# Mutating an antibody against (R)-specific enoyl-CoA hydratase

Our target was (R)-specific enoyl-CoA hydratase: MNALNGYDYEDLQLGMTASFAKTITEADIELFAAASGDTNAVHLDEDFAKTTPFGGRIAHGMLTASVISAALANRLPGPGTIYLSQNVRFKAPVRPGETVQVTVTVTGLHPEKQRVALSTVGKVQDRIVVDGDALVMPTSAKPRMR

We began with this antibody Fv: VH: QVQLQESGPGLVKPSETLSLTCTVSGFIDSYYNYHWVRQAPGKGLEWLGVISSSGITEYNTPFTSRLTISVDTSKNQFSLKLSSVTAADTAVYYCARGRRRVLYHWGQGTLVTVSS VL: EIVLTQSPDFQSVTPKEKVTITCRASQSVEFALHWYQQKPDQSPKLLIKHVSQLHSGIPSRFSGSGSGTDFTLTINSLEAEDAATYYCQQTESDVVTFGQGTKLEIK

Folding the sequences together gives this model.
Amino acid sequence: MNALNGYDYEDLQLGMTASFAKTITEADIELFAAASGDTNAVHLDEDFAKTTPFGGRIAHGMLTASVISAALANRLPGPGTIYLSQNVRFKAPVRPGETVQVTVTVTGLHPEKQRVALSTVGKVQDRIVVDGDALVMPTSAKPRMR
Amino acid sequence: QVQLQESGPGLVKPSETLSLTCTVSGFIDSYYNYHWVRQAPGKGLEWLGVISSSGITEYNTPFTSRLTISVDTSKNQFSLKLSSVTAADTAVYYCARGRRRVLYHWGQGTLVTVSS
Amino acid sequence: EIVLTQSPDFQSVTPKEKVTITCRASQSVEFALHWYQQKPDQSPKLLIKHVSQLHSGIPSRFSGSGSGTDFTLTINSLEAEDAATYYCQQTESDVVTFGQGTKLEIK
């Protein structure tokens, strides 16, 4: 990761926004199952998944949510930020081959400990698949930078 | 206030190497990154590249084969070498420092002319 | 490479008027767009960072706006010392680029 990009706390303003998109492939689902240990057949076995209310394989909810982490860490605030907390609501399934676009928006600036609140919303096209809020701690500018 | 000062030869022959040094008042601060920017006479600004205090570099694409930026923290200096110069490399060369590539502090600039 | 195109290239301006300069990016730079002023025979000087954040010591008559691909620098009540060339810069890419510049002259 190139540490030369991103925002310091002092560079952030309410309403700043950024997005990040990730196409969720069958290979990604298999890798996530291996990494997480979540090998539920609804994610991996099409014949089994067809018997569920989903009617076919779906990505892990947490894999979908993981795209939020990429948006925060790669884009806004970007490299160097510390991810403190995240609440997540799973609104709709994501199927193999679909692209999740996450938009993050600065909703709160807390100067005492330089923490930043962001809304985090993931969509497939127009359909919200995951939403929630994050709390992060970006890097800080030095006082004499000005 | 920090000061940056470019130094080096003002005249360089074609095909030779342009070499400049920027001296930073105080110290090379790991909070900042250190940049070279040039401006041909009557033209706009052209970013050349950047170096961190630890020596990590990034160069503008057209210069990747000819440009070397280096840093010597013990001397409070960073340097530019541009090989195989032509008349097209005639410009005012600025050193600068910044955070997240926003350039907060600039040197005065030094004109380098490439001529026989 | 992200290309920044400024408009206009040149503008003759009258003191106390409102002046706007635009910068358009060939692709989204989000909020990573900054403005510099260069007076004749001087080094560039940072004016505005991250679209709209006025740098320390810059007069409040300067302001910036926009997002994504379209950005504007505004001088609300031009002063004679504002005669300069103005450059936008993007830092979204690892490779920094500048706009071609907009020259403001008095009169």

The site lay around the target's N-terminal loop, M1 to D8, and took in nearby D11 and Q13, a strand from M16 to A18, helical R75, and loop residues P79 and T139 to A141.

I'll mark antibody residues HC or LC, for heavy or light chain, numbered sequentially along each. Unmarked residues are the target's. Every structure and outcome here was predicted by a model, and none was measured. Each trial faced the best design so far, the incumbent.

## Trial 1: HC D29W

With HC D29W, computed binding went down. This traded a small acid in CDR-H1 for a bulky aromatic. The model could not place either the starting antibody or the mutant reliably, so contacts offered no explanation.

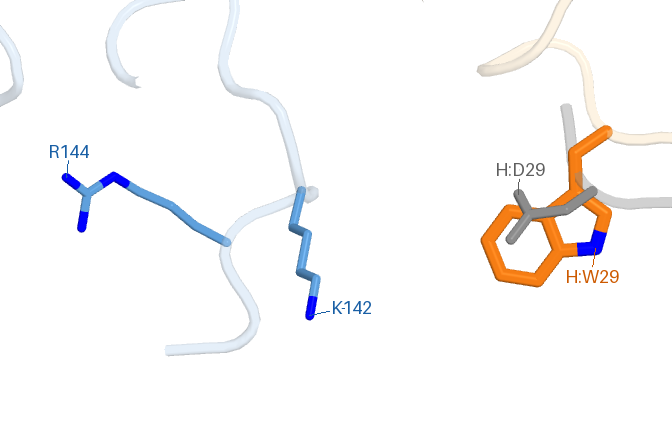
HC D29W is shown with target K142 and R144, with the old side chain in gray, the new one in orange and the target residues in blue. These views use one predicted model apiece and draw its polar contacts as dashes; the text goes by what most predictions agree on, which may be fewer bonds.

## Trial 2: HC N33R

HC N33R was predicted to be deleterious. It put a long, positive side chain in place of a short CDR-H1 amide, but the docking remained uncertain and I can't tell you why it lost.

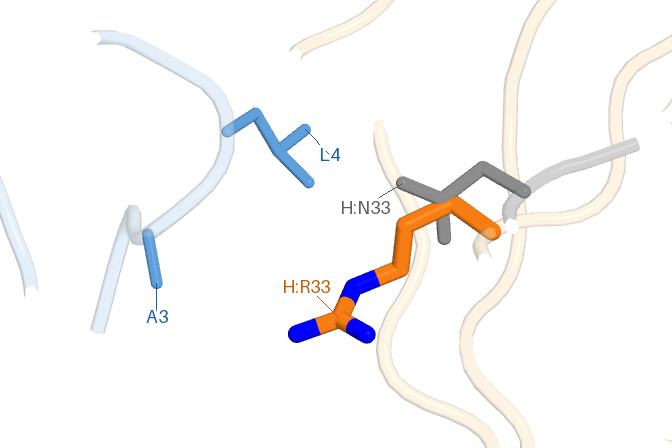
HC N33R is shown with target A3 and L4.

## Trial 3: LC D94N

LC D94N left predicted affinity about where it was. The mutation removed a charge from CDR-L3, and the asparagine only grazed M1 and N5. The starting design stayed the incumbent.

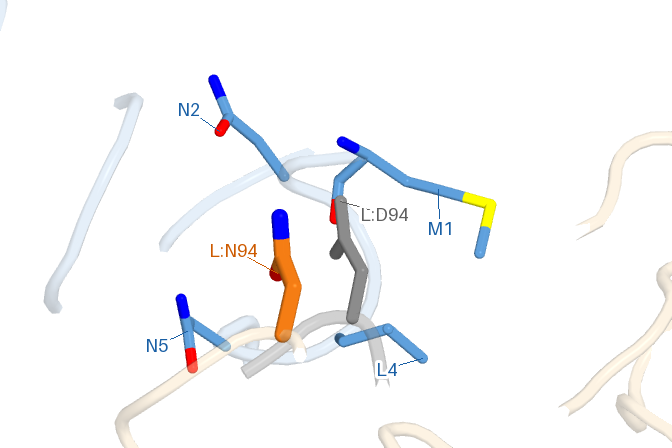
LC D94N appears with target M1, N2, L4 and N5.

## Trial 4: LC K49H

LC K49H made the antibody less likely to bind, by the model. A framework lysine became a shorter, mostly neutral ring, and again there was no dependable binding geometry to interpret.

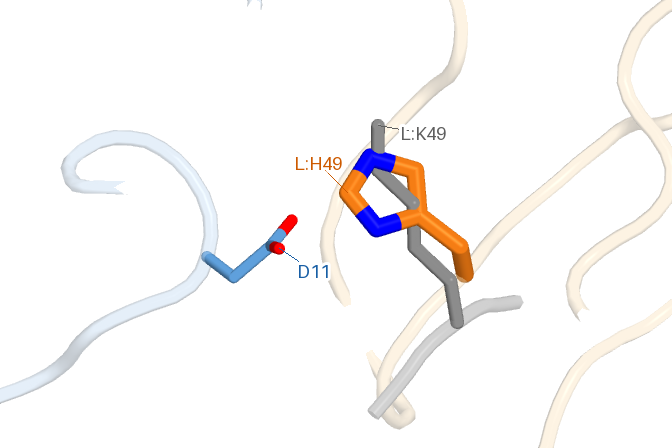
LC K49H is drawn with target D11.

## Trial 5: HC Y104M

HC Y104M was predicted to be neutral and was not kept. The flexible methionine, replacing an aromatic ring in CDR-H3, found no consistent partner on the target.

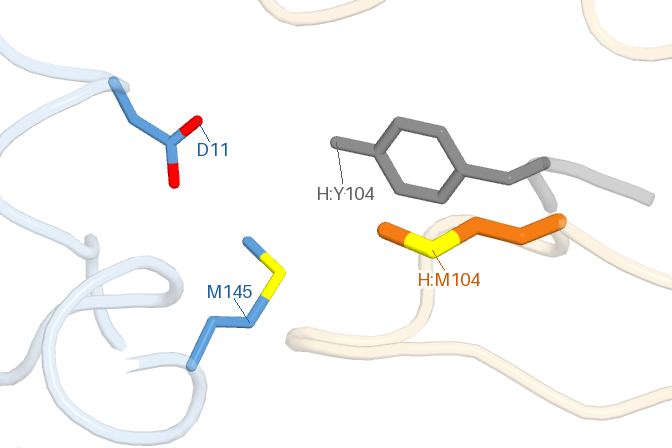
HC Y104M is shown with target D11 and M145.

## Trial 6: HC Y31R

Predicted affinity rose with HC Y31R, which gave us a new incumbent. Curiously, this CDR-H1 arginine held no persistent contact with the target. Its charge may have complemented acids such as D8 from a distance, but direct contacts did not explain the gain.

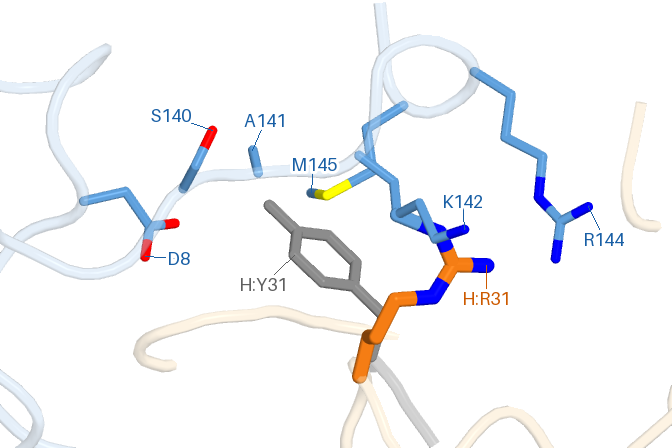
HC Y31R appears with target D8, S140, A141, K142, R144 and M145.

## Trial 7: HC R100Q

Computed binding went down sharply with HC R100Q. Consider what this CDR-H3 arginine had been doing. It hydrogen-bonded to T139 and the backbones of A3, N5 and P79, lay against N5 and G6, and formed a salt bridge with D8. With glutamine, the model no longer settled on a placement, suggesting that a shorter, neutral donor could not anchor the antibody.

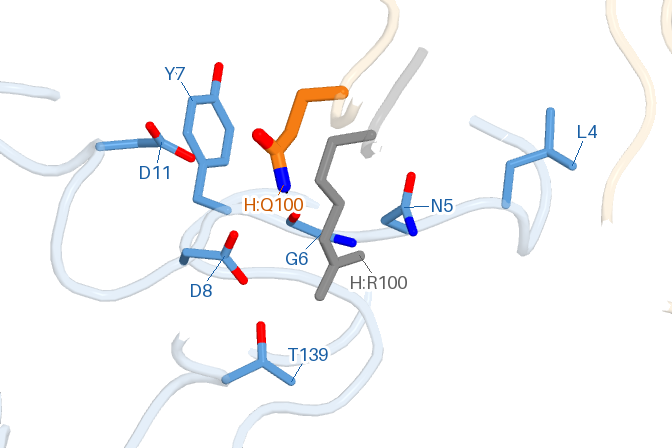
HC R100Q is drawn with target L4 through D8, D11 and T139.

## Trial 8: HC R100H + LC S93D

The modelled interface deteriorated under HC R100H + LC S93D. Histidine rested along N5 to Y7 and hydrogen-bonded to D8, T139 and the N5 backbone, but lacked arginine's salt bridge and its bonds to A3 and P79. In CDR-L3, the aspartate lost serine's faint contact with N5, and elsewhere LC F31 lost its packing against Y7. The missing positive charge was a plausible cause, though either mutation could have contributed.

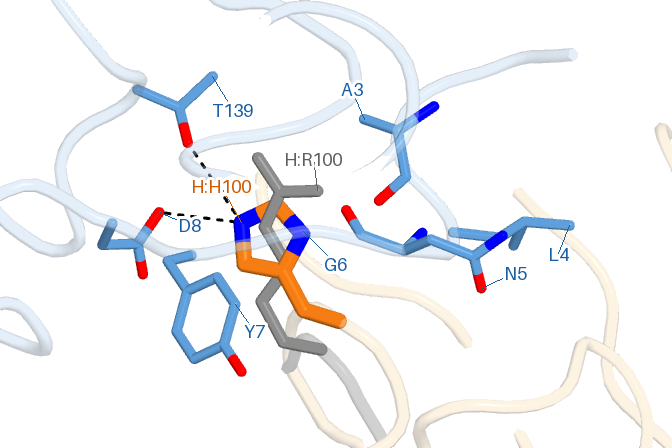
HC R100H is shown with target A3 through D8 and T139.

## Trial 9: HC R100K + LC E92D

HC R100K + LC E92D was predicted to be beneficial, and both mutations were carried forward. Lysine retained the positive charge, sat against D8, and kept hydrogen bonds to T139 and the A3 and N5 backbones. In CDR-L3, the shorter acid merely brushed R75, where glutamate had made a salt bridge. The contacts did not account for the gain, and we can't credit either mutation alone.

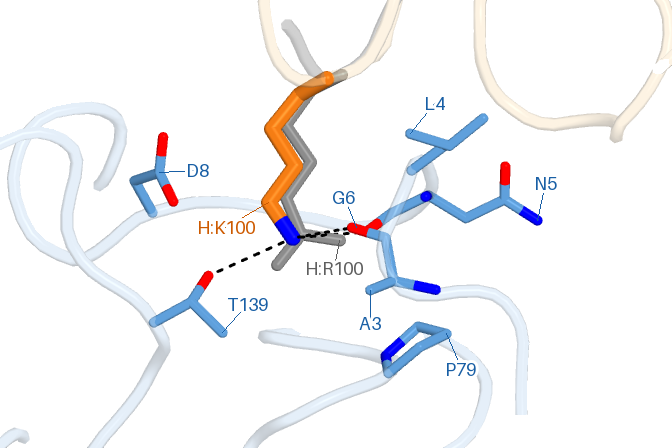
HC R100K appears with target A3 through G6, D8, P79 and T139.

## Trial 10: HC K100F

With HC K100F, predicted affinity fell. The ring lay along the whole stretch from A3 to D8, but it could make none of lysine's hydrogen bonds. I read this as a polar site, where covering surface could not replace charge and hydrogen-bond donors.

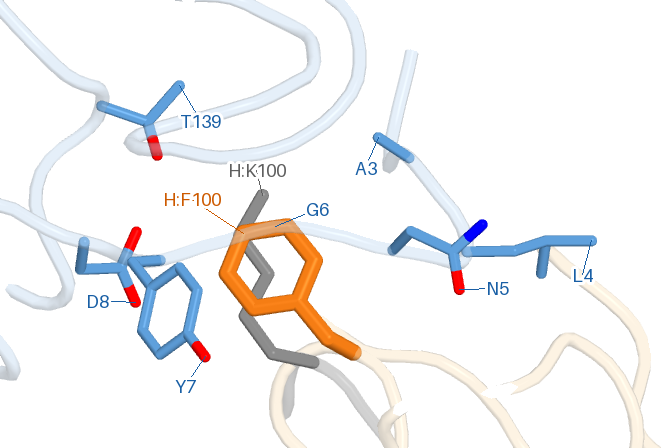
HC K100F is drawn with target A3 through D8 and T139.

## Trial 11: LC A32Q

LC A32Q improved the modelled interface and joined the incumbent. This CDR-L1 alanine had hydrogen-bonded to Y7 through its own backbone. Glutamine instead leaned against Y7 and bonded to the backbone of G6. Its longer, amide-tipped side chain probably reached a partner that a methyl group could not.

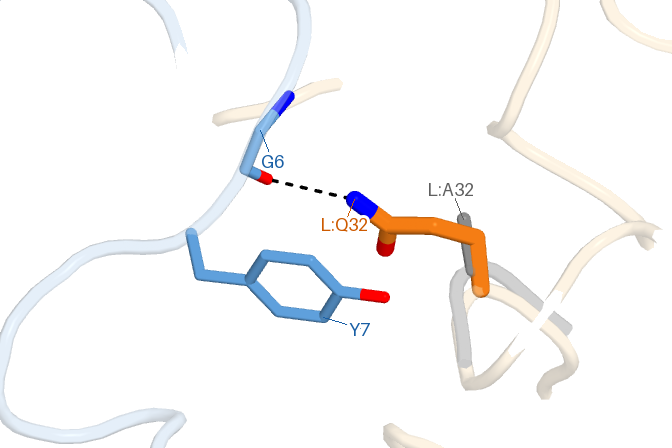
LC A32Q is shown with target G6 and Y7.

## Trial 12: LC Q32D

LC Q32D left the antibody far less likely to bind, by the model. Where glutamine had engaged G6 and Y7, the mutant had no reliable placement at all. Aspartate is shorter and, when charged, cannot donate a side-chain hydrogen bond, so it would likely be a poor neighbor for a backbone carbonyl.

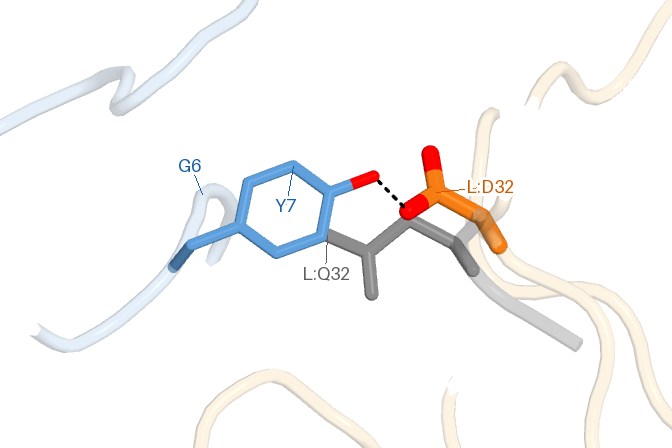
LC Q32D appears with target G6 and Y7.

## Trial 13: HC R101L

Computed binding went up with HC R101L, and the mutation was kept. This CDR-H3 arginine had hydrogen-bonded to N2 and N5 while touching L4. Leucine simply nestled against L4 and N5.

Its neighbors adjusted too. HC K100 gained a hydrogen bond to the P79 backbone, and the backbones of LC D92 and LC D94 gained bonds to N5 and N2, respectively. Meanwhile, HC N33 lost contact with L4, HC R99 left A141, and LC D94 gave up a bond to N5. A compact hydrophobic partner for L4 may have let the target's loop seat better.

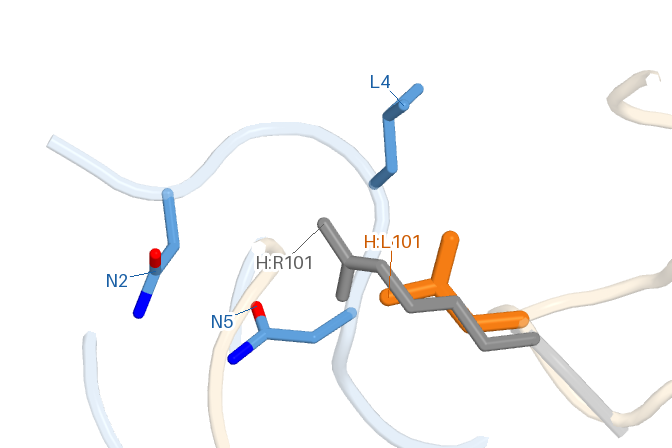
HC R101L is drawn with target N2, L4 and N5.

## Trial 14: HC K100S + LC D94R

Predicted affinity fell steeply with HC K100S + LC D94R. Serine bonded only to the G6 backbone, forfeiting lysine's contacts with N5, D8, P79 and T139. LC D94 had gripped N2 through N5 with hydrogen bonds, whereas arginine just skimmed A3 and N5.

Elsewhere, HC V50 lost L4, HC I56 met M1, LC Q32 switched from the G6 backbone to that of N5, and the LC T91 backbone also bonded to N5. Both mutations appeared to remove anchors, so I can't divide the blame.

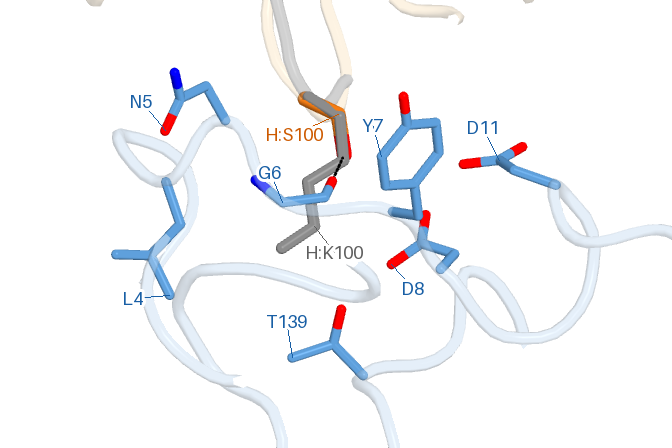
HC K100S is shown with target L4 through D8, D11 and T139.

## Trial 15: LC F31Q

Computed binding held about steady with LC F31Q, and the incumbent stood. In CDR-L1, glutamine preserved the main-chain hydrogen bond to Y7 and the packing against Y7 and M16, losing only T17. The aromatic ring seemed dispensable.

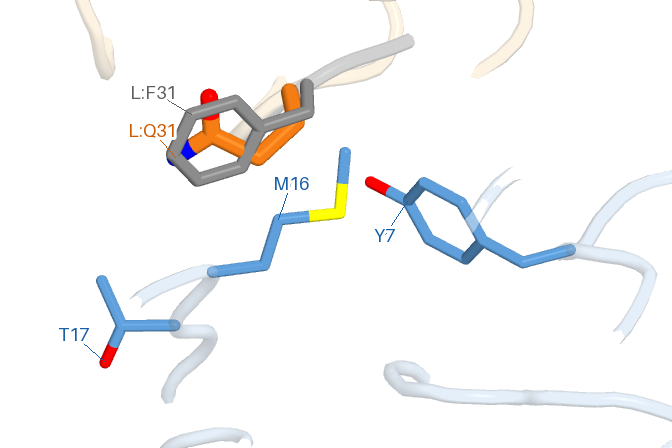
LC F31Q appears with target Y7, M16 and T17.

## What this target wants from a binder

The best design came from trial 13. It carried HC Y31R + HC R100K + HC R101L + LC A32Q + LC E92D and was far more likely to bind than the start, by the model.

Its sequence was: VH: QVQLQESGPGLVKPSETLSLTCTVSGFIDSRYNYHWVRQAPGKGLEWLGVISSSGITEYNTPFTSRLTISVDTSKNQFSLKLSSVTAADTAVYYCARGRKLVLYHWGQGTLVTVSS VL: EIVLTQSPDFQSVTPKEKVTITCRASQSVEFQLHWYQQKPDQSPKLLIKHVSQLHSGIPSRFSGSGSGTDFTLTINSLEAEDAATYYCQQTDSDVVTFGQGTKLEIK

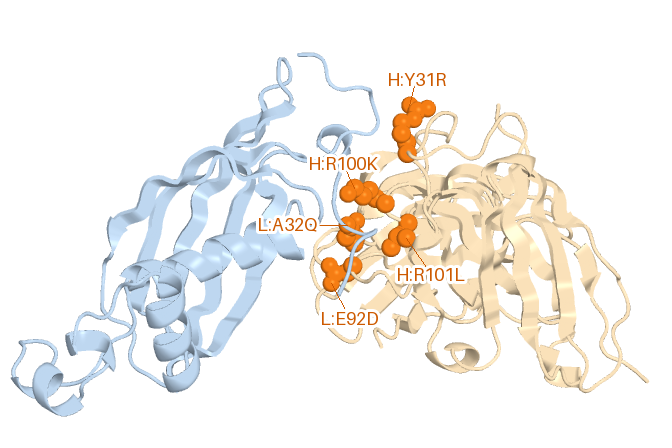
The whole final complex is shown with the target in pale blue, the antibody in pale orange and the side chains that differ from the start as orange spheres.

So what should you take away? The predictions favored holding the target's N-terminal loop, largely by its backbone. At HC 100 they favored a long, positive hydrogen-bond donor, lysine or arginine, reaching that backbone, D8 and T139. They preferred leucine at HC 101, joining HC V50 against L4, and glutamine at LC 32, beside G6 and Y7. Arginine at HC 31 also helped, for reasons the contacts left open.

Around that core, the modelled interface paired HC R99 with D8, and LC E30 and LC D92 with R75. LC D94 held N2 through N5, while LC H50 and LC Q53 met D11. LC 31 accepted either phenylalanine or glutamine against Y7 and M16.

The predictions argued against glutamine or phenylalanine at HC 100 and aspartate at LC 32. Histidine or serine at HC 100, aspartate at LC 93 and arginine at LC 94 also earned caution, though each was tested only as part of a pair.